Side-chain replacements in a nanobody against THEM4

This site on the acyl-coenzyme A thioesterase THEM4, from Echinimonadaceae, posed a problem of mixed chemistry. A binder had to cover a proline-rich strand region and the end of a helix while accommodating both positive and negative charges around them. All structures and outcomes here were computed, and none was confirmed by experiment.

Target sequence: MLQIQHASSQEVCPSDIHPNCFACSTDNPIGLGLRFIPIAPRKVQATFYTRALFQGYSNRLHGGIISTLLDAAMTHCLFSQGVEALTAELKVRFLEPVELDKRVLLEAELISKRKGIYTLEAQITLEQKRLALATAKFLCPK

Starting nanobody: QVQLQESGGGLVQAGGSLRLSCAASGNTSSINLIGWYRQAPGKEREFVAAITRRLRIYYADSVKGRFTISRDNAKNTVYLQMNSLKPEDTAVYYCASGGGDYWGQGTQVTVSS

Predicted starting complex, target first:
């Protein structure tokens, strides 16, 4: 039981926190425009088109963009739970090149939650082949 | 220790409407997202709609414009208004909490042609 009778839990809508978020806000003119949906109770999914603007090496999506997609997926998985937490640790594994001009699938899943520490996993796939993976730990801000 | 209980399922003709309820009891202050998922015989469970305590709403593309999810936080109850029902909406409908810790037992919806 939350003994607090007032609405101190400022369960702020993600849009209030991320009005110009590079990854997800449609108000950011150079943003990624990601739209995540909760396809299962612990899992969110979005699609992303790998535009040439996001190129790193020739014909490959920039590794920084890959990391941003994975972090955004996990962050939004927490948003769907009503949790506003900050990335404390992000580990990314690049398995295969992510080519440009492809529509990839982003997924993130909540793996565990322990006393304000949330552990999540995310992946990027194309036609069910895993191209990149991430794990992260998130902490609730004070 | 949350219990979720669905109600409102039944038999309805195509084009008809049903309203499902998911009532939460127990330590409900810990529940934010409540979602509806459905499973037809021989098919995988699929997402239908979800709503958070702050009333952020998600719909599967297959139900947009026909189904409306809503929530009464004072009653700890989530509602799914299903209009313009089609035979392909026939399934057992489950409500579940975010995080997957709590599931209702399901309510049958059958849409006859």
């Amino acid at each position: 039981m939350l003994q607090i009778q007032h609405a101190s839990s400022q369960e702020v809508c993600p849009s209030d926190i991320h009005p110009n978020c590079f990854a997800c806000s449609t108000d950011n003119p150079i943003g990624l425009g990601l739209r995540f949906i909760p396809i299962a109770p612990r899992k969110v999914q979005a699609t992303f088109y790998t535009r040439a603007l996001f190129q790193g090496y020739s014909n490959r999506l920039h590794g920084g963009i890959i990391s941003t997609l994975l972090d955004a997926a996990m962050t939004h998985c927490l948003f769907s739970q009503g949790v506003e937490a900050l990335t404390a640790e992000l580990k990314v594994r690049f398995l295969e090149p992510v080519e440009l001009d492809k529509r990839v699938l982003l997924e993130a899943e909540l793996i565990s939650k322990r006393k304000g520490i949330y552990t999540l996993e995310a992946q990027i796939t194309l036609e069910q082949k895993r191209l990149a993976l991430a794990t992260a730990k998130f902490l609730c801000p004070k | 220790q949350v219990q979720l209980q669905e109600s409102g399922g039944g038999l309805v003709q195509a084009g008809g409407s049903l309203r499902l309820s998911c009532a939460a009891s127990g330590n409900t202050s810990s529940i934010n997202l409540i979602g509806w998922y459905r499973q037809a015989p021989g098919k995988e469970r699929e997402f239908v709609a979800a709503i958070t305590r702050r009333l952020r709403i998600y719909y599967a593309d297959s139900v947009k414009g026909r189904f409306t999810i809503s929530r009464d936080n004072a009653k700890n109850t989530v509602y799914l208004q299903m209009n313009s029902l089609k035979p392909e909406d026939t399934a057992v409908y489950y409500c579940a909490s975010g995080g997957g810790d709590y599931w209702g037992q399901g309510t049958q919806v059958t849409v006859s042609s």

Numbering is sequential along each chain and follows no antibody scheme. Each variant was compared with the parent sequence, meaning the best design up to that point.

The first variant changed asparagine 32 to leucine in CDR1, where the asparagine rested against the target's Gly82. Computationally, it bound unfavorably compared with the parent sequence and was dropped. It could not be placed reliably on the target, perhaps because a branched hydrocarbon suited the exposed backbone there less well than an amide.

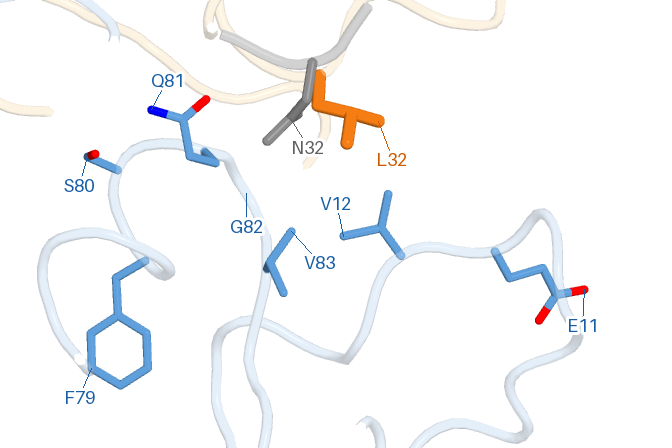
Asparagine 32 to leucine near target Ser80, Gln81 and Gly82, with the old side chain gray, the new one orange and target residues blue. Only one of the repeated predictions is pictured each time, with dashes for its possible hydrogen bonds; the discussion ignores those that don't recur across predictions.

The next variant combined arginine 54 to leucine with arginine 56 to tryptophan in CDR2. Arg54 had formed a salt bridge with target Asp16, while Arg56 had no steady partner. It behaved in prediction much like the parent sequence, which was retained. The pose shifted, Leu54 made no lasting contact, Trp56 grazed target Phe79, and binder Gly99 lost hydrogen bonds to target Pro41 and Arg42. The Asp16 bridge therefore seemed dispensable.

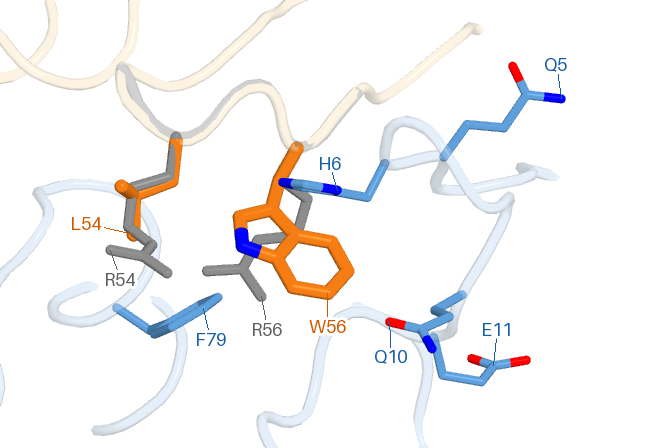
Arginine 54 to leucine and arginine 56 to tryptophan near target Glu11 and Phe79, with the old binder laid onto the new pose.

Alanine 50 to proline altered a CDR2 residue that lightly touched target Pro38. This variant's predicted binding fell far below that of the parent sequence, and it was discarded. No dependable pose emerged. Proline lacks a backbone NH and may have distorted the strand leading into the loop.

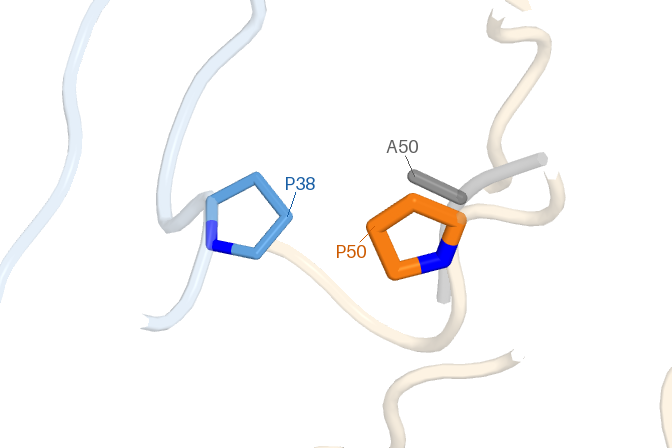
Alanine 50 to proline beside target Pro38.

Leucine 33 to methionine, at a CDR1 position against target Ser80, was paired with arginine 54 to lysine, at the partner of target Asp16. Predicted binding improved, and this became the parent sequence. In a shifted pose, Met33 reached both Pro38 and Ser80 of the target, Lys54 had no steady contact, and binder Asp61 gained a salt bridge with target Arg35. Methionine's flexible reach may have helped, although neither replacement was tested alone.

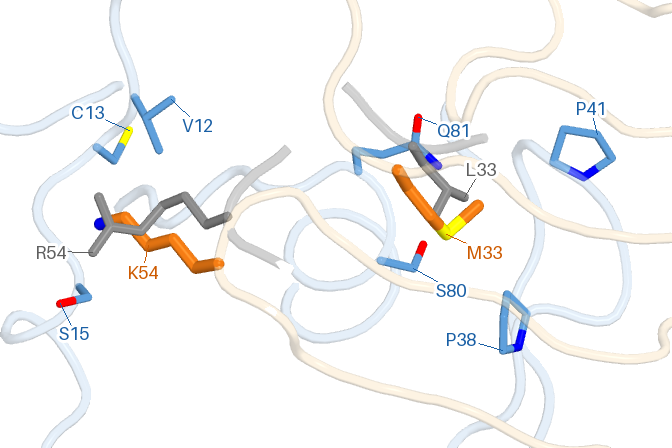
Leucine 33 to methionine and arginine 54 to lysine, with target Ser15, Pro38 and Ser80.

Arginine 56 to leucine came with tyrosine 59 to serine, both in CDR2. Arg56 by then lay against target Phe79, and Tyr59 brushed target Arg35 and Ile37. Compared with the parent sequence, the pair produced looser predicted binding and was rejected. The binder moved, Leu56 lost Phe79, Ser59 kept only a faint touch on Ile37, and binder Asn32 left target Gln81. Shortening either side chain could have been responsible.

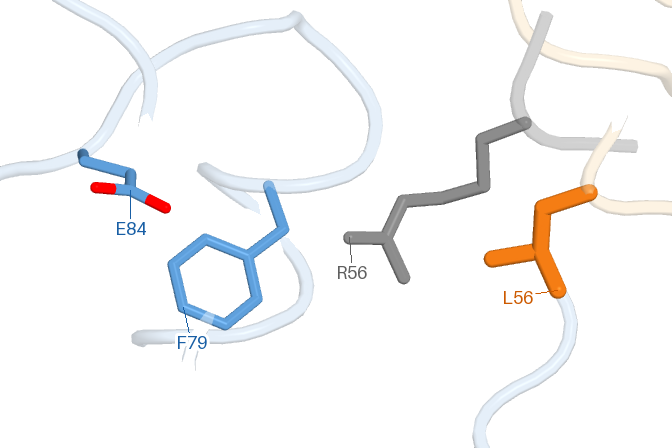
Arginine 56 to leucine near target Phe79 and Glu84.

Leucine 55 to proline changed a CDR2 residue with no steady target contact. For predicted binding it was beneficial, and it was carried forward. Pro55 made no lasting contact either, but neighboring Lys54 gained salt bridges with target Asp16 and Glu84, while binder Lys64 came near the like charge of target Arg35. Proline plausibly held the loop in a useful shape.

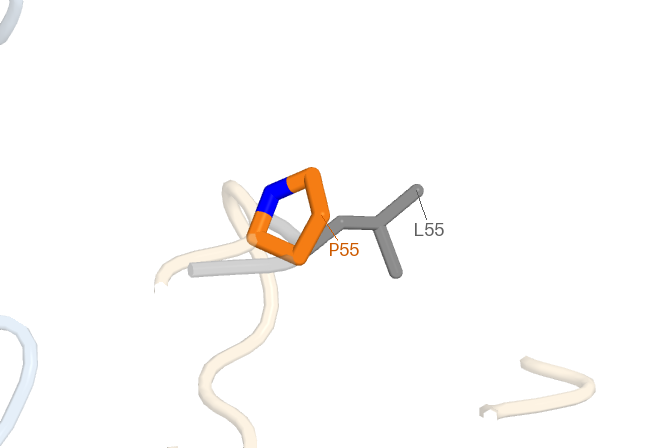
Leucine 55 to proline, with no target residue close enough to draw.

Glycine 99 to arginine added a side chain in CDR3, where the backbone had hydrogen-bonded to target Pro41, Arg42 and Gln81. Computationally, this variant bound comparably to the parent sequence and was not adopted. Arg99 formed a salt bridge with target Glu11 and kept only the Gln81 hydrogen bond, while binder Lys54 lost target Asp16. Gains and losses apparently canceled.

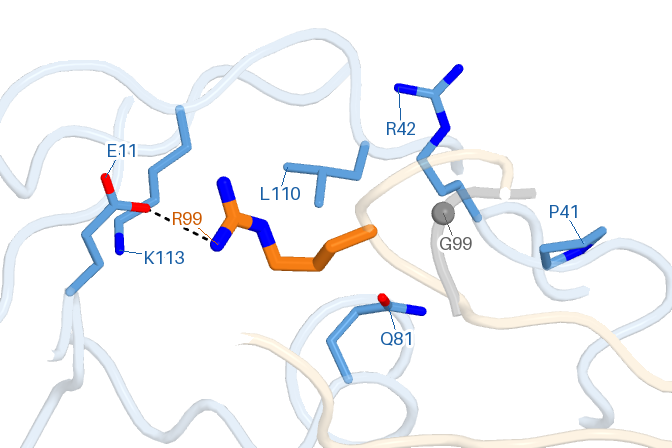
Glycine 99 to arginine among target Glu11, Pro41, Arg42 and Gln81.

Glycine 98 to aspartate altered the adjacent CDR3 residue, which only skimmed target Pro41 and Gln81. The variant behaved as an improved binder in prediction and became the parent sequence. The Asp98 backbone hydrogen-bonded to target Lys113, which also gained a salt bridge from binder Asp101. As the pose shifted, binder Met33 moved from target Ser80 to Gln81 and binder Thr52 met target Gly82, while binder Asn32 lost Gln81 and binder Tyr37 lost a hydrogen bond to target Pro38. Added negative charge probably suited this basic patch.

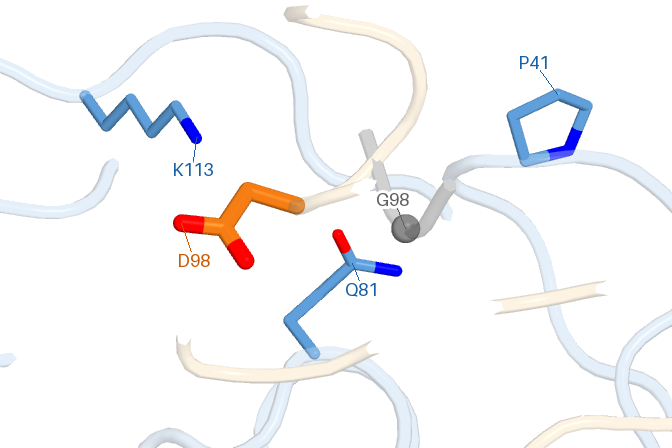
Glycine 98 to aspartate with target Pro41, Gln81 and Lys113.

Methionine 33 to arginine was combined with glycine 99 to phenylalanine. Met33 had rested on target Gln81, and the Gly99 backbone had bonded to target Arg42 and Gln81. Predicted binding underperformed the parent sequence, and the pair was dropped. Arg33 hydrogen-bonded to target Ser80, and Phe99 kept the backbone bonds while contacting target Leu78, Val83, Leu110 and Tyr118, among others. However, the pose moved and binder Asp98 lost its bond to target Lys113, which may have outweighed the additional packing.

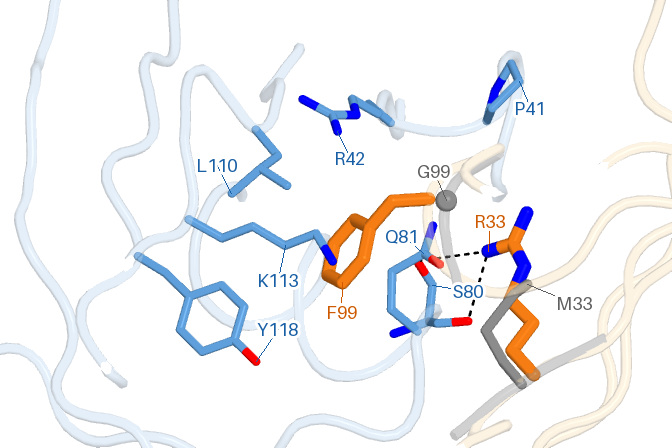
Methionine 33 to arginine and glycine 99 to phenylalanine among target Ser80, Gln81, Leu110 and Tyr118.

Another variant joined tyrosine 58 to phenylalanine with glycine 99 to tryptophan. Tyr58, in CDR2, had covered target Pro38 and Ser80, while Gly99 bonded to target Arg42 and Gln81. Predicted binding worsened sharply, so the parent sequence stood. The complex had no reliable arrangement, and the missing hydroxyl could not be separated from the bulky indole as the cause.

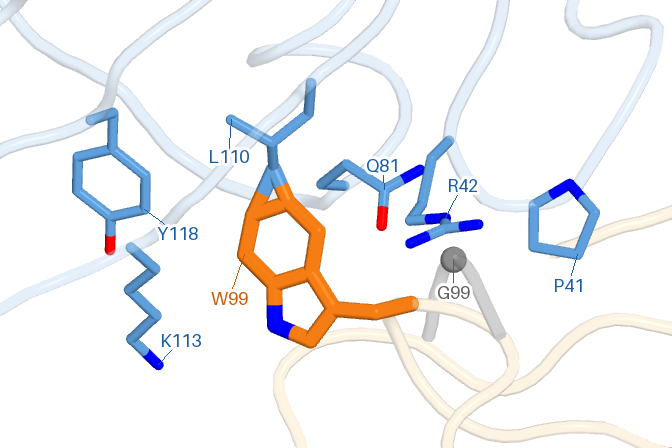
Glycine 99 to tryptophan near target Pro41, Arg42, Gln81 and Tyr118.

Threonine 52 to histidine and tyrosine 58 to isoleucine changed CDR2 residues that contacted target Ser80 and Gly82, and target Pro38 and Ser80, respectively. Together they produced much looser predicted binding than the parent sequence and were discarded. Placement on the target was again uncertain. Histidine may have crowded the helix end, or isoleucine may have covered too little of Pro38.

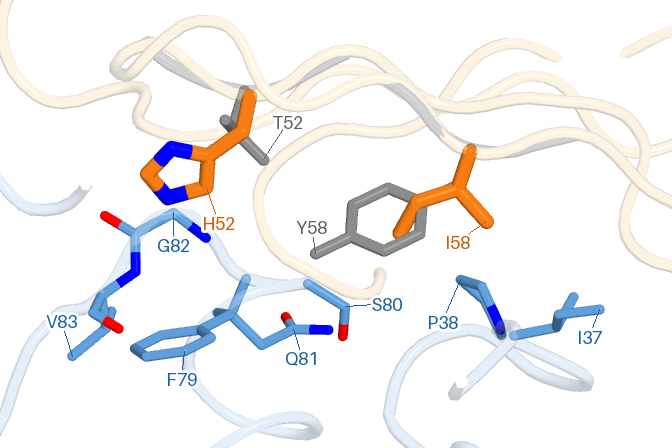
Threonine 52 to histidine and tyrosine 58 to isoleucine, laid onto the earlier design's pose near target Pro38, Ser80 and Gly82.

Arginine 56 to lysine kept the charge of a residue that lay on target Phe79 and by then formed a salt bridge with target Glu84. For predicted binding it was strongly detrimental, and it was rejected. Lys56 held neither partner, and the shifted binder lost its Met33, Thr52 and Asp98 contacts, although its Asn32 gained target Gln81. In this parent, arginine's flat guanidinium group probably served the ring and the carboxylate together in a way lysine could not.

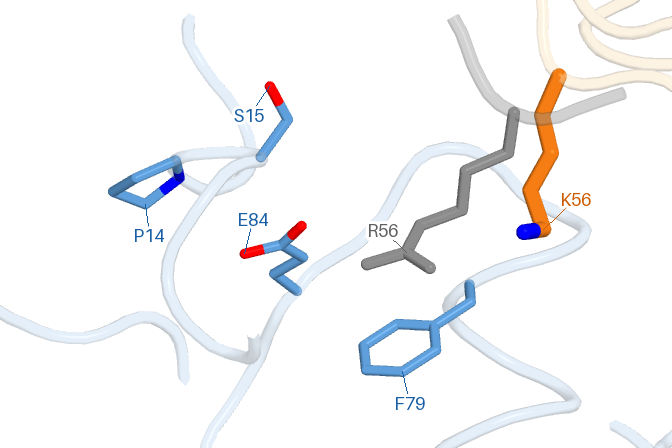
Arginine 56 to lysine near target Phe79 and Glu84.

Tyrosine 59 to methionine accompanied aspartate 101 to glutamate. Tyr59 had grazed target Ile37, and Asp101, in CDR3, had bridged target Arg42 and Lys113. Computationally, the variant bound very unfavorably compared with the parent sequence and was dropped. The Met59 backbone bonded to target Arg35, but Glu101 had no steady partner. The pose changed, with framework Tyr37 and Phe47 losing target Pro41 and Ile39. The longer acid may have misplaced its charge, though Met59 could also have contributed.

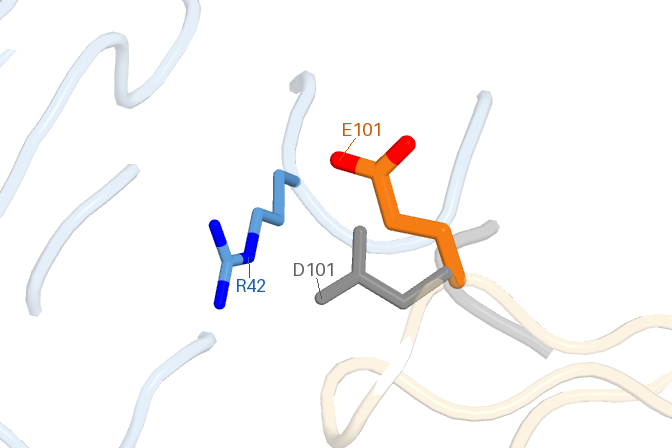
Aspartate 101 to glutamate near target Arg42, with the old binder laid onto the new pose.

Glycine 100 to threonine enlarged a CDR3 residue that just reached target Pro41. The variant behaved as a severely compromised binder in prediction and was not kept. Thr100 only brushed target Arg42, and despite some new contacts in the shifted pose, binder Asn32 and Thr52 both left target Gly82. The loop may have needed glycine's small size or backbone freedom.

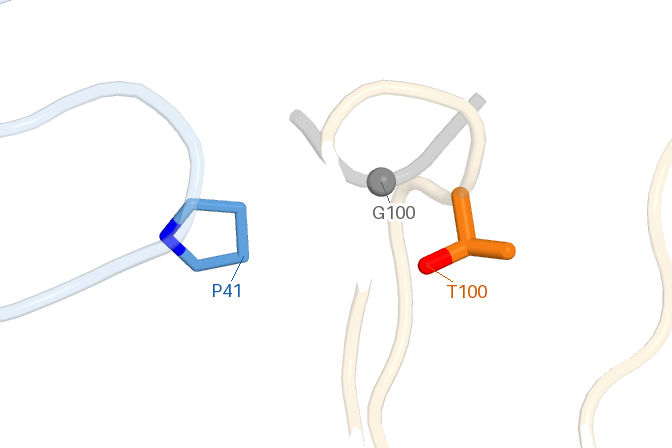
Glycine 100 to threonine beside target Pro41.

Arginine 53 to tryptophan changed a CDR2 residue without a steady target partner. Its predicted binding paralleled that of the parent sequence, which was retained. Trp53 also stayed clear of the target, which likely explained the tolerance, although binder Lys54 gained contact with target Gly82.

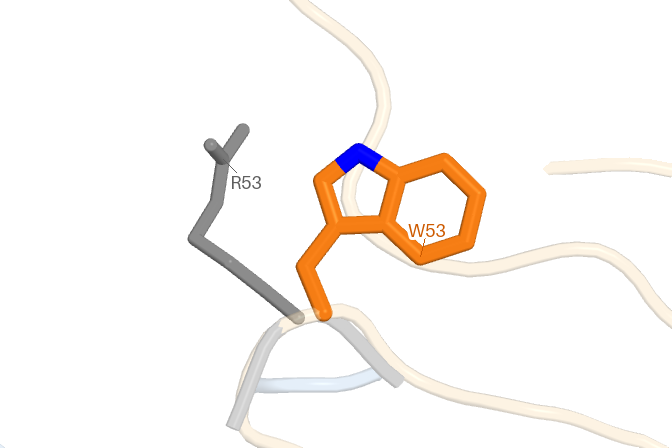
Arginine 53 to tryptophan, with no target residue near enough to be shown.

The best design overall carried leucine 33 to methionine, arginine 54 to lysine, leucine 55 to proline and glycine 98 to aspartate. Its predicted binding was far better than that of the starting nanobody, and its interface was modelled with confidence.

Final sequence: QVQLQESGGGLVQAGGSLRLSCAASGNTSSINMIGWYRQAPGKEREFVAAITRKPRIYYADSVKGRFTISRDNAKNTVYLQMNSLKPEDTAVYYCASDGGDYWGQGTQVTVSS

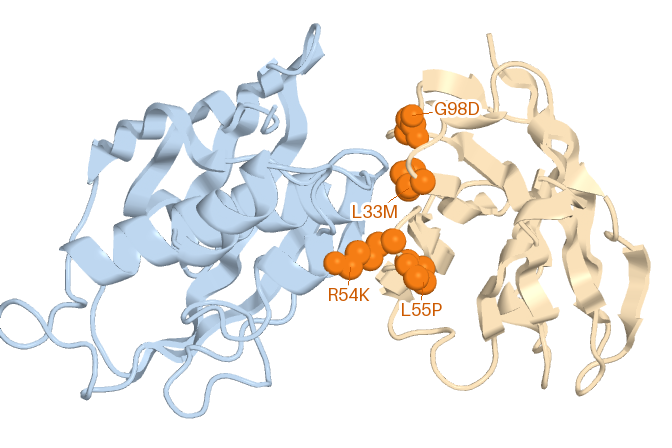
The final complex, with the target pale blue, the binder pale orange and side chains that differ from the start as orange spheres.

The predictions favored aromatic cover for the target's Pro38, Ile39 and Pro41, supplied by binder Tyr37, Phe47, Tyr58 and Trp103. Against target Ser80 to Gly82, they favored modest, uncharged side chains: Asn32, Met33 and Thr52. The target's charges were met by binder Arg56 at Glu84 and neighboring Phe79, Asp61 at Arg35, and an acidic CDR3 at Arg42 and Lys113, with Asp98 and Asp101 flanking two glycines. Proline helped at binder position 55, away from the target, but was strongly disfavored at 50.

The predictions also argued against leucine at binder position 32, lysine at 56 and threonine at 100. Aromatics at 99, glutamate at 101 and replacements of Thr52, Tyr58 or Tyr59 were suspect, though tested only in pairs. Overall, the predictions favored keeping the hold on the strand, helix end and basic patch together over adding contacts at any one of them.